Client: The target is an aminopeptidase from Borreliaceae, and the binder is a 64-residue minibinder.

Target sequence: MKKDLIKYAELIILKGINLQKNQCVLITGSIENYEFLRILAQKAYEYGAKYVELNIEDTEILKSRLQSTPENLLEFIPDFKHKFFEEMINEKWAKIRIDNTENLDALKEYDNKKISKYFQALKLASKNISSAMMNNELAWCTICAPGPKWASKVLNKPESQKTLEEFF

Starting binder: DDYKEYEVKDDDGKTYIFIYFKPLNAFFTKKNSGMDPDDKVEAYKDKDGKIKAFINGKVYEVKQ

Predicted starting complex, target first:
Amino acid sequence: MKKDLIKYAELIILKGINLQKNQCVLITGSIENYEFLRILAQKAYEYGAKYVELNIEDTEILKSRLQSTPENLLEFIPDFKHKFFEEMINEKWAKIRIDNTENLDALKEYDNKKISKYFQALKLASKNISSAMMNNELAWCTICAPGPKWASKVLNKPESQKTLEEFF
Amino acid sequence: DDYKEYEVKDDDGKTYIFIYFKPLNAFFTKKNSGMDPDDKVEAYKDKDGKIKAFINGKVYEVKQ
């Protein structure tokens, strides 16, 4: 298992983003992925990355913010996030994202209006970097893994282990 | 060896590339010119062992 994780990380660095010597890399994932994020970062440095930044998302912290924070403050994005995105564009960072769409369903217990404001703010703040990625101005890759909620959507069936098994 | 590359075209002729890592049954998307980062693209192995791609609401069978 660990040897396979190391080989997978190597494949992502070489084939996924085609890392260039002295390139900076952003690796985004969730706290559940931390061991693999570490392996990815270690492999990125092994293959000549200048600097690796980890962006670790924690759904439990987001739940606390959604529960405790007034709707109007959920639109707030700190200035350093904007500046970081601009540096990534200007300095041609590479980006790796582990897609954890299953974690989004944990948020559906909360106020939909707050959730919408939160994601709209993120989308607006990410506009320029998303455009650069779409135009292939940055190297990027996404690690995908289907789950029960994704399988339910694809098959238009109830979320269940049975539906996931039909998907696979 | 441990991985295989798959190419899928959508109905508009746009190409998507997935890399399958066999030991972990895991997929990732390879960088592709013109691909929208907001696109919902994913590859998976169905219950019959066939590899499929879900691209923006449509399922495509992956030729082996």

What is the site like?

Consultant: It combines a target strand running from Trp140 to Ile143, the loops on either side, and helices bearing Tyr8, Leu11, Met134 and Trp150. Every structure and binding effect here is computed, and none is measured. Each step mutates the incumbent, meaning the best binder so far.

Client: Will the target be bound less tightly after p.Lys31Gln?

Consultant: No, more tightly, according to the prediction, so this becomes the incumbent. In this binder loop, lysine and glutamine both rest against target Ala139, while binder Asp2 loses its salt bridge to target Lys7. These contacts do not explain the gain.

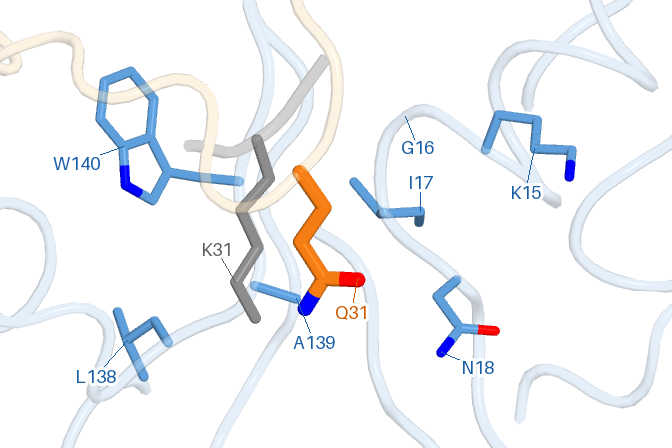
Close-up of p.Lys31Gln near target Leu138, Ala139 and Trp140, with the old side chain gray, the new one orange and target residues blue. Here and below, any dashes link polar atoms that lie close in one sampled model; the text follows the consensus of the predictions, so the two can differ.

Client: What is the expected effect of p.Phe27Lys + p.Glu42Lys?

Consultant: It is expected to diminish binding greatly. Binder strand residue Phe27 makes backbone hydrogen bonds to target Tyr8 and Cys144, whereas lysine only grazes them. On the binder's next strand, Lys42 turns a like-charge encounter with target Asp99 into a salt bridge, but gives up the hydrogen bond and packing with target Trp150. The new charge pair apparently cannot repay the combined losses.

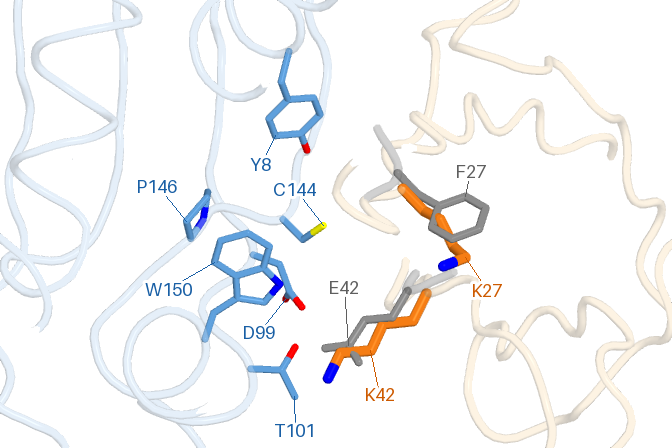
Mutations p.Phe27Lys + p.Glu42Lys with target Tyr8, Asp99, Cys144 and Trp150.

Client: True or false: p.Ala26Tyr + p.Glu42Trp would outperform the incumbent.

Consultant: False, it is predicted to underperform. Binder Tyr26 lies against target Tyr8, as alanine does. Binder Trp42 touches target Thr101, Cys144 and Trp150 but lacks glutamate's hydrogen bond, and binder Phe27 stops packing against Cys144. Either larger ring may crowd the strands.

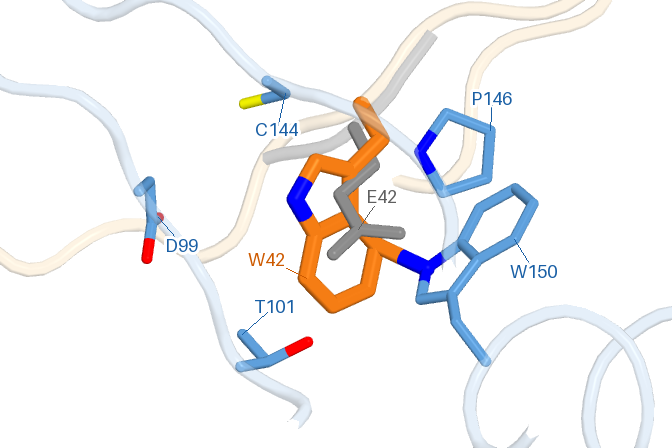
Mutation p.Glu42Trp with target Thr101, Cys144 and Trp150.

Client: Does p.Leu24Lys + p.Phe28Val cost us anything?

Consultant: Yes, predicted binding weakens. Binder Phe28 reaches from its strand to target Tyr8, Leu11, Ile12, Lys15, Gly16 and Ile143; valine reaches only Tyr8, Cys141 and Ile143. In the binder loop, Lys24 trades target Tyr8 for Phe168, and binder Phe27 loses its backbone bond to target Cys144. An underfilled hydrophobic patch is a plausible cause, though neither mutation is tested alone.

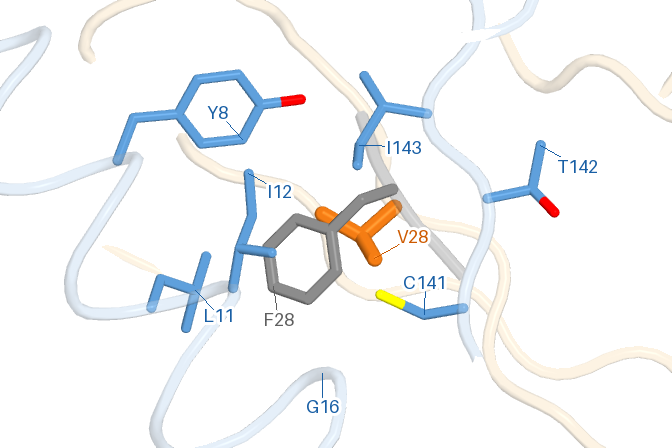
Mutation p.Phe28Val with target Tyr8, Leu11, Ile12 and Ile143.

Client: Is p.Ala26Ile predicted to improve on the incumbent?

Consultant: No, it is a step backward. Isoleucine keeps alanine's contact with target Tyr8 and adds Cys144 and Trp150, but its binder neighbor Phe27 loses both backbone hydrogen bonds to the target. The branched side chain probably props the strand away, so extra contact comes at the expense of backbone pairing.

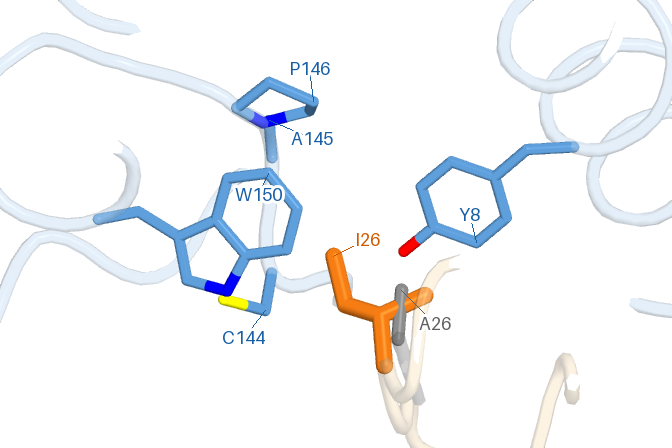
Mutation p.Ala26Ile with target Tyr8, Cys144 and Trp150.

Client: Does p.Phe21His + p.Glu42Tyr leave affinity intact?

Consultant: No, predicted affinity drops sharply. Binder strand residue Phe21 covers Asp4, Lys7, Tyr8 and Leu11 on the target helix, while the smaller, more polar histidine keeps only the last two. Binder Tyr42 meets target Thr101 and abandons Trp150. Two separate parts of the interface thin out, and either could matter.

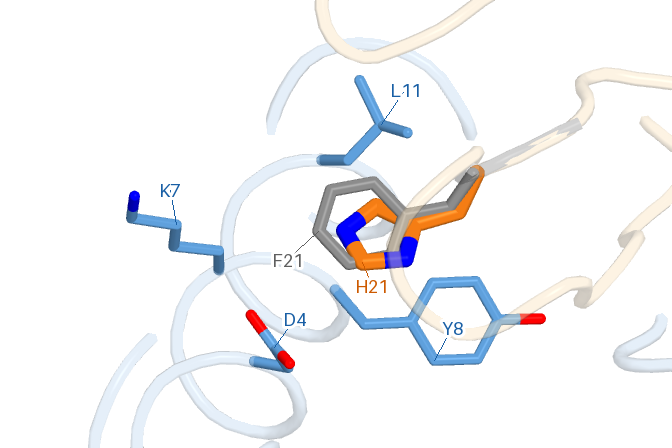
Mutation p.Phe21His with target Asp4, Lys7, Tyr8 and Leu11.

Client: Will the target be held less tightly after p.Leu24Tyr + p.Ala26Trp?

Consultant: Yes, far less tightly in the prediction. Binder Tyr24 gains target Met1 but gives up leucine's contacts with Leu5 and Tyr8. Binder Trp26 extends beyond target Tyr8 to Pro146 and Phe168, and binder Glu42 loses its hydrogen bond to target Trp150. This fits limited room at position 26, although the loop mutation may share the blame.

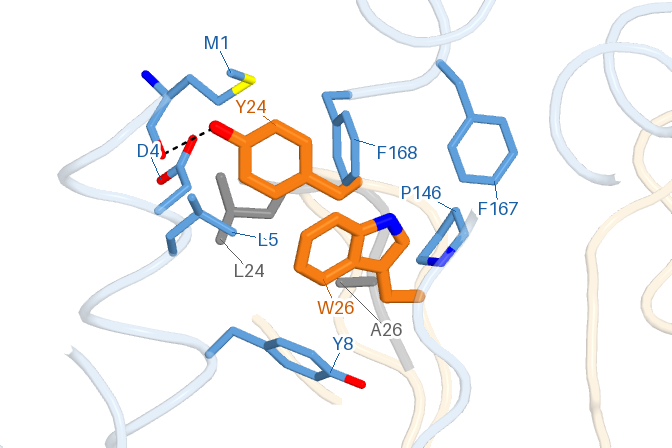
Mutations p.Leu24Tyr + p.Ala26Trp with target Met1, Leu5, Tyr8 and Pro146.

Client: In short, what should p.Phe28Trp + p.Glu42Asp do to binding?

Consultant: It is expected to diminish it greatly. Binder Trp28 picks up target Cys141 but loses Ile12, Lys15 and Ile143, suggesting that the larger ring fits differently. The shorter binder Asp42 touches target Cys144 and Trp150 without glutamate's hydrogen bond. Binder Thr29 also loses a bond to target Thr142, and new bonds elsewhere seem not to compensate.

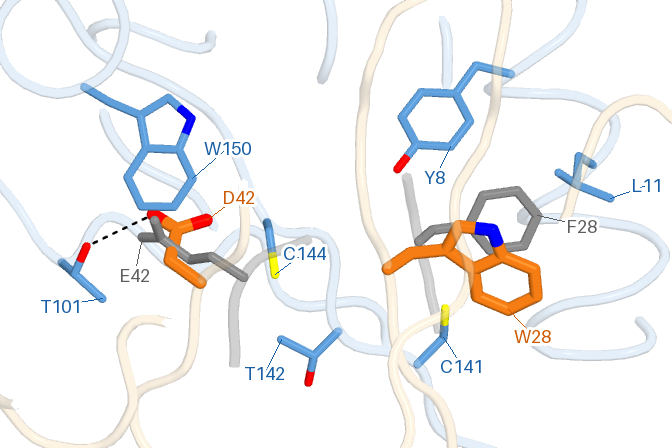
Mutations p.Phe28Trp + p.Glu42Asp with target Tyr8, Leu11, Cys141 and Trp150.

Client: True or false: p.Ser33Lys + p.Glu42Ser would outperform the incumbent.

Consultant: True, it is predicted to, and both mutations are carried forward. Binder loop residue Ser33 has no steady contact, whereas lysine brushes target Met134, Asn135 and Asn136. Binder Ser42 only skims target Trp150 and its surroundings, but removes a negative charge beside target Asp99, which now bonds to the backbone of binder Val41. Relieving repulsion without adding bulk may help, though the credit cannot be divided.

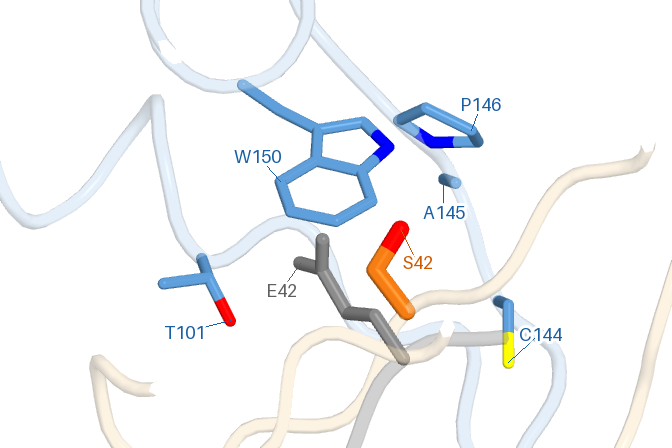
Mutation p.Glu42Ser with target Cys144, Pro146 and Trp150.

Client: Does p.Asn32Val + p.Met35Asn cost any binding?

Consultant: No, it gains predicted binding and becomes the incumbent. In the binder loop, Val32 keeps asparagine's faint contacts with target Met134 and Asn136 and also brushes Trp140. Binder Asn35 touches that tryptophan more lightly than methionine does, while binder Lys33 settles against target Asn135. The loop may sit better, but the contacts offer little explanation.

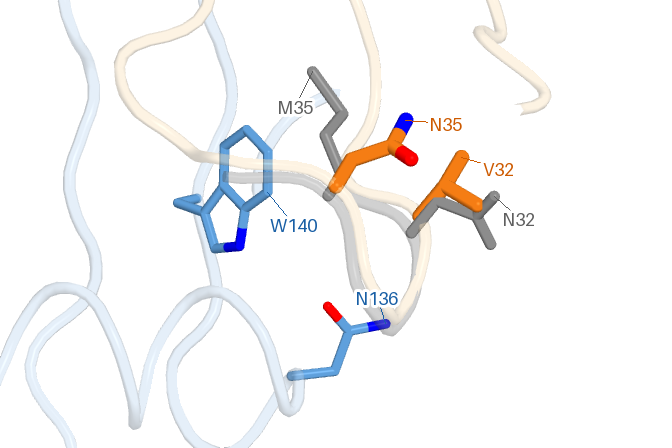
Mutations p.Asn32Val + p.Met35Asn with target Asn136 and Trp140.

Client: Is p.Phe27Tyr + p.Val41Asn predicted to be an improvement?

Consultant: No, a setback. Binder Tyr27 preserves phenylalanine's bonds and packing. Binder strand residue Val41 bonds to target Asp99 through its backbone and leans on target Thr142, and asparagine loses both interactions. That points toward position 41, without clearing the added hydroxyl at 27.

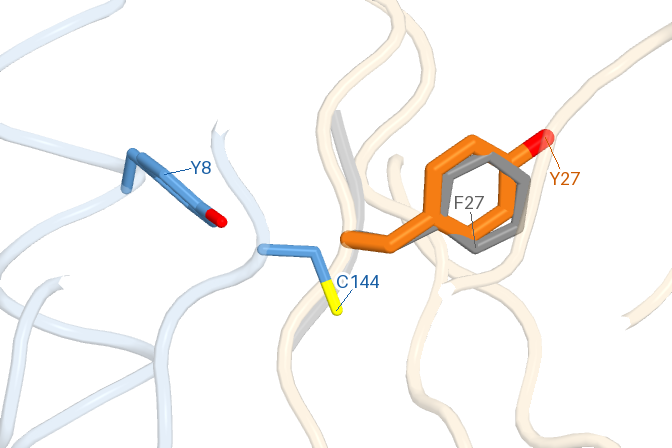
Mutation p.Phe27Tyr with target Tyr8 and Cys144.

Client: Does affinity survive p.Tyr44Ile?

Consultant: Yes, predicted affinity is about intact, and the incumbent stays. On this binder strand, isoleucine retains tyrosine's contacts with target Trp150 and Phe167 and loses Val154. A nonaromatic hydrophobic side chain seems sufficient here.

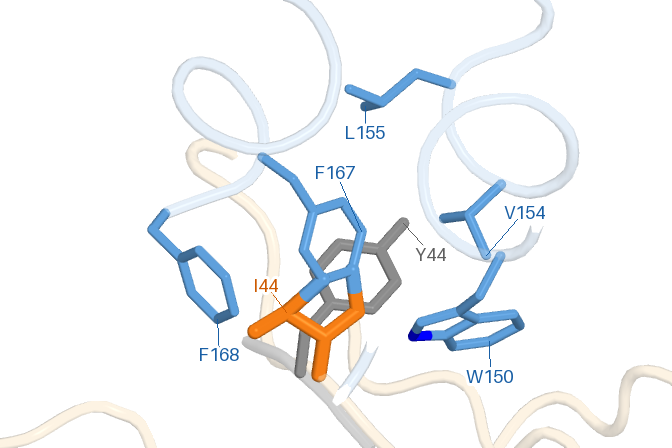
Mutation p.Tyr44Ile with target Trp150, Val154 and Phe167.

Client: Will the target be bound less tightly after p.Asp36Tyr?

Consultant: No, about equally tightly as modelled, so the mutation is not kept. Tyrosine turns this binder loop position's glancing contact with target Met134 into packing, but binder Pro37 loses its own contact with that methionine. The exchange may simply cancel out.

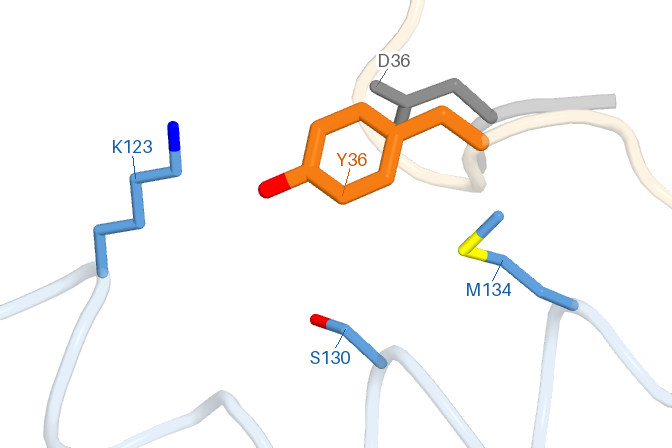
Mutation p.Asp36Tyr with target Lys123, Ser130 and Met134.

Client: What is the expected effect of p.Phe21Glu?

Consultant: It is expected to diminish binding greatly. Glutamate keeps target Leu11 but loses the ring's contacts with Asp4, Lys7 and Tyr8. As a lone mutation, it shows how much the prediction depends on this position. The likely reason is lost nonpolar cover of the helix, perhaps worsened by a negative charge near target Asp4.

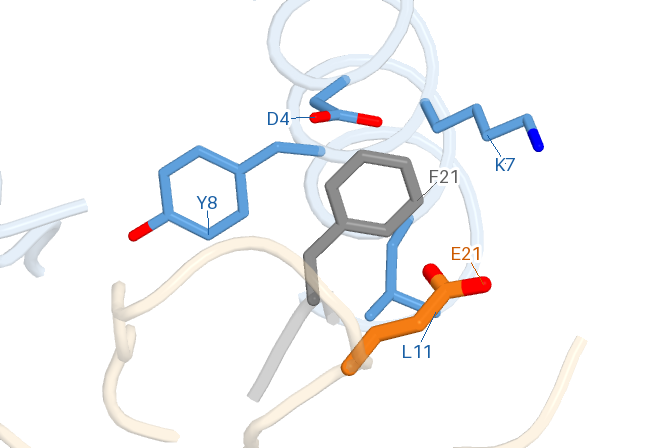
Mutation p.Phe21Glu with target Asp4, Lys7, Tyr8 and Leu11.

Client: True or false: p.Thr29Val + p.Gln31Lys would outperform the incumbent.

Consultant: False, the two are predicted to roughly tie, and the incumbent stays. Binder Val29 keeps the backbone pairing with target Thr142 but lacks threonine's hydroxyl bond. By now binder Gln31 hydrogen-bonds to target Asn136, Leu138 and Trp140; lysine retains the packing and only the backbone bond to Trp140. Those side-chain bonds look dispensable here, despite glutamine's earlier gain, though new packing elsewhere may offset their loss.

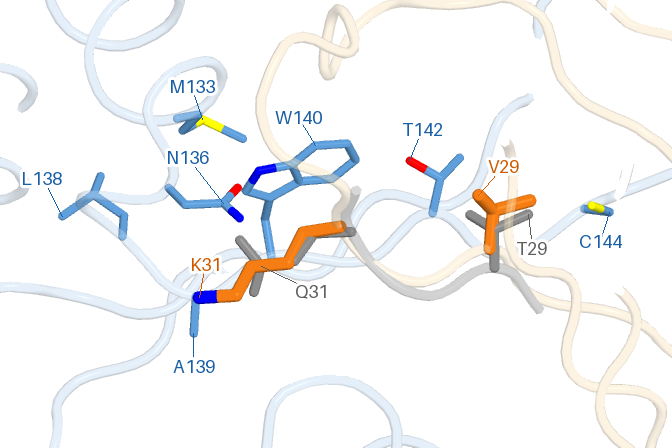
Mutations p.Thr29Val + p.Gln31Lys with target Asn136, Trp140 and Thr142.

Client: Does p.Gln31Trp + p.Ala43Ile cost us anything?

Consultant: Yes, a great deal of predicted binding. Binder Trp31 merely rests against target Trp140, losing all of glutamine's hydrogen bonds, including the backbone one that lysine preserves. Binder strand position 43 has only marginal contact before and after. Binder Pro37 and Asp39 also lose their bonds to target Arg97, so added bulk at either site may displace the loop.

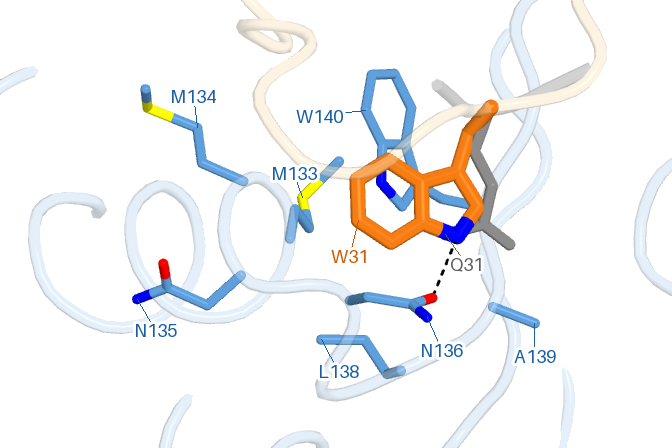
Mutation p.Gln31Trp with target Asn136, Leu138, Ala139 and Trp140.

Client: Is p.Lys40His + p.Phe54Val predicted to improve on the incumbent?

Consultant: No, it is roughly equal and is not kept. Binder loop residue 40 exchanges a salt bridge with target Asp105 for a hydrogen bond to Thr101. Binder strand residue 54 keeps target Trp150 and loses Lys153. Both positions appear tolerant, unless their effects cancel.

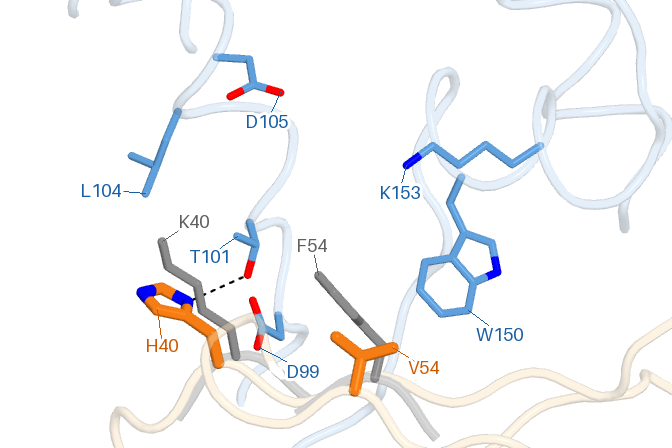
Mutations p.Lys40His + p.Phe54Val with target Thr101, Asp105, Trp150 and Lys153.

Client: Which design is best overall?

Consultant: The one carrying p.Lys31Gln + p.Asn32Val + p.Ser33Lys + p.Met35Asn + p.Glu42Ser. It is predicted to bind far better than the start, with a confidently modelled interface.

Final binder: DDYKEYEVKDDDGKTYIFIYFKPLNAFFTKQVKGNDPDDKVSAYKDKDGKIKAFINGKVYEVKQ

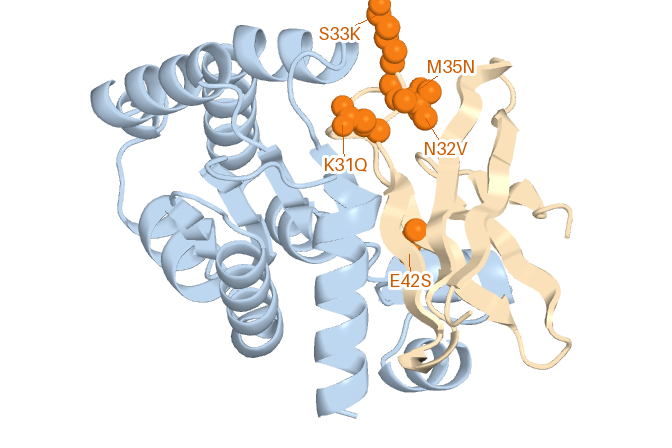
The whole final complex, with the target pale blue, the binder pale orange and side chains that differ from the start as orange spheres.

Client: What does this target want from a binder?

Consultant: The predictions favor backbone pairing from binder positions 27, 29 and 31 to target Cys144, Thr142 and Trp140, beside hydrophobic cover for the target helix bearing Tyr8 and Leu11. On the binder, that means phenylalanine at 21 and a small alanine at 26, both supported by single mutations. Paired mutations also argue for keeping Leu24, Phe27, Phe28 and Val41.

They favor glutamine at binder position 31 and, with less certainty, a small neutral residue at 42, near target Asp99. Binder positions 44 and 54 accept smaller hydrophobic side chains against target Trp150, and 36 and 40 also seem permissive. They disfavor bulk at 26, polar replacements at 21, and probably resizing 28 or placing large rings at 31 and 42. Extra side-chain contact is not favored when it costs the backbone pairing.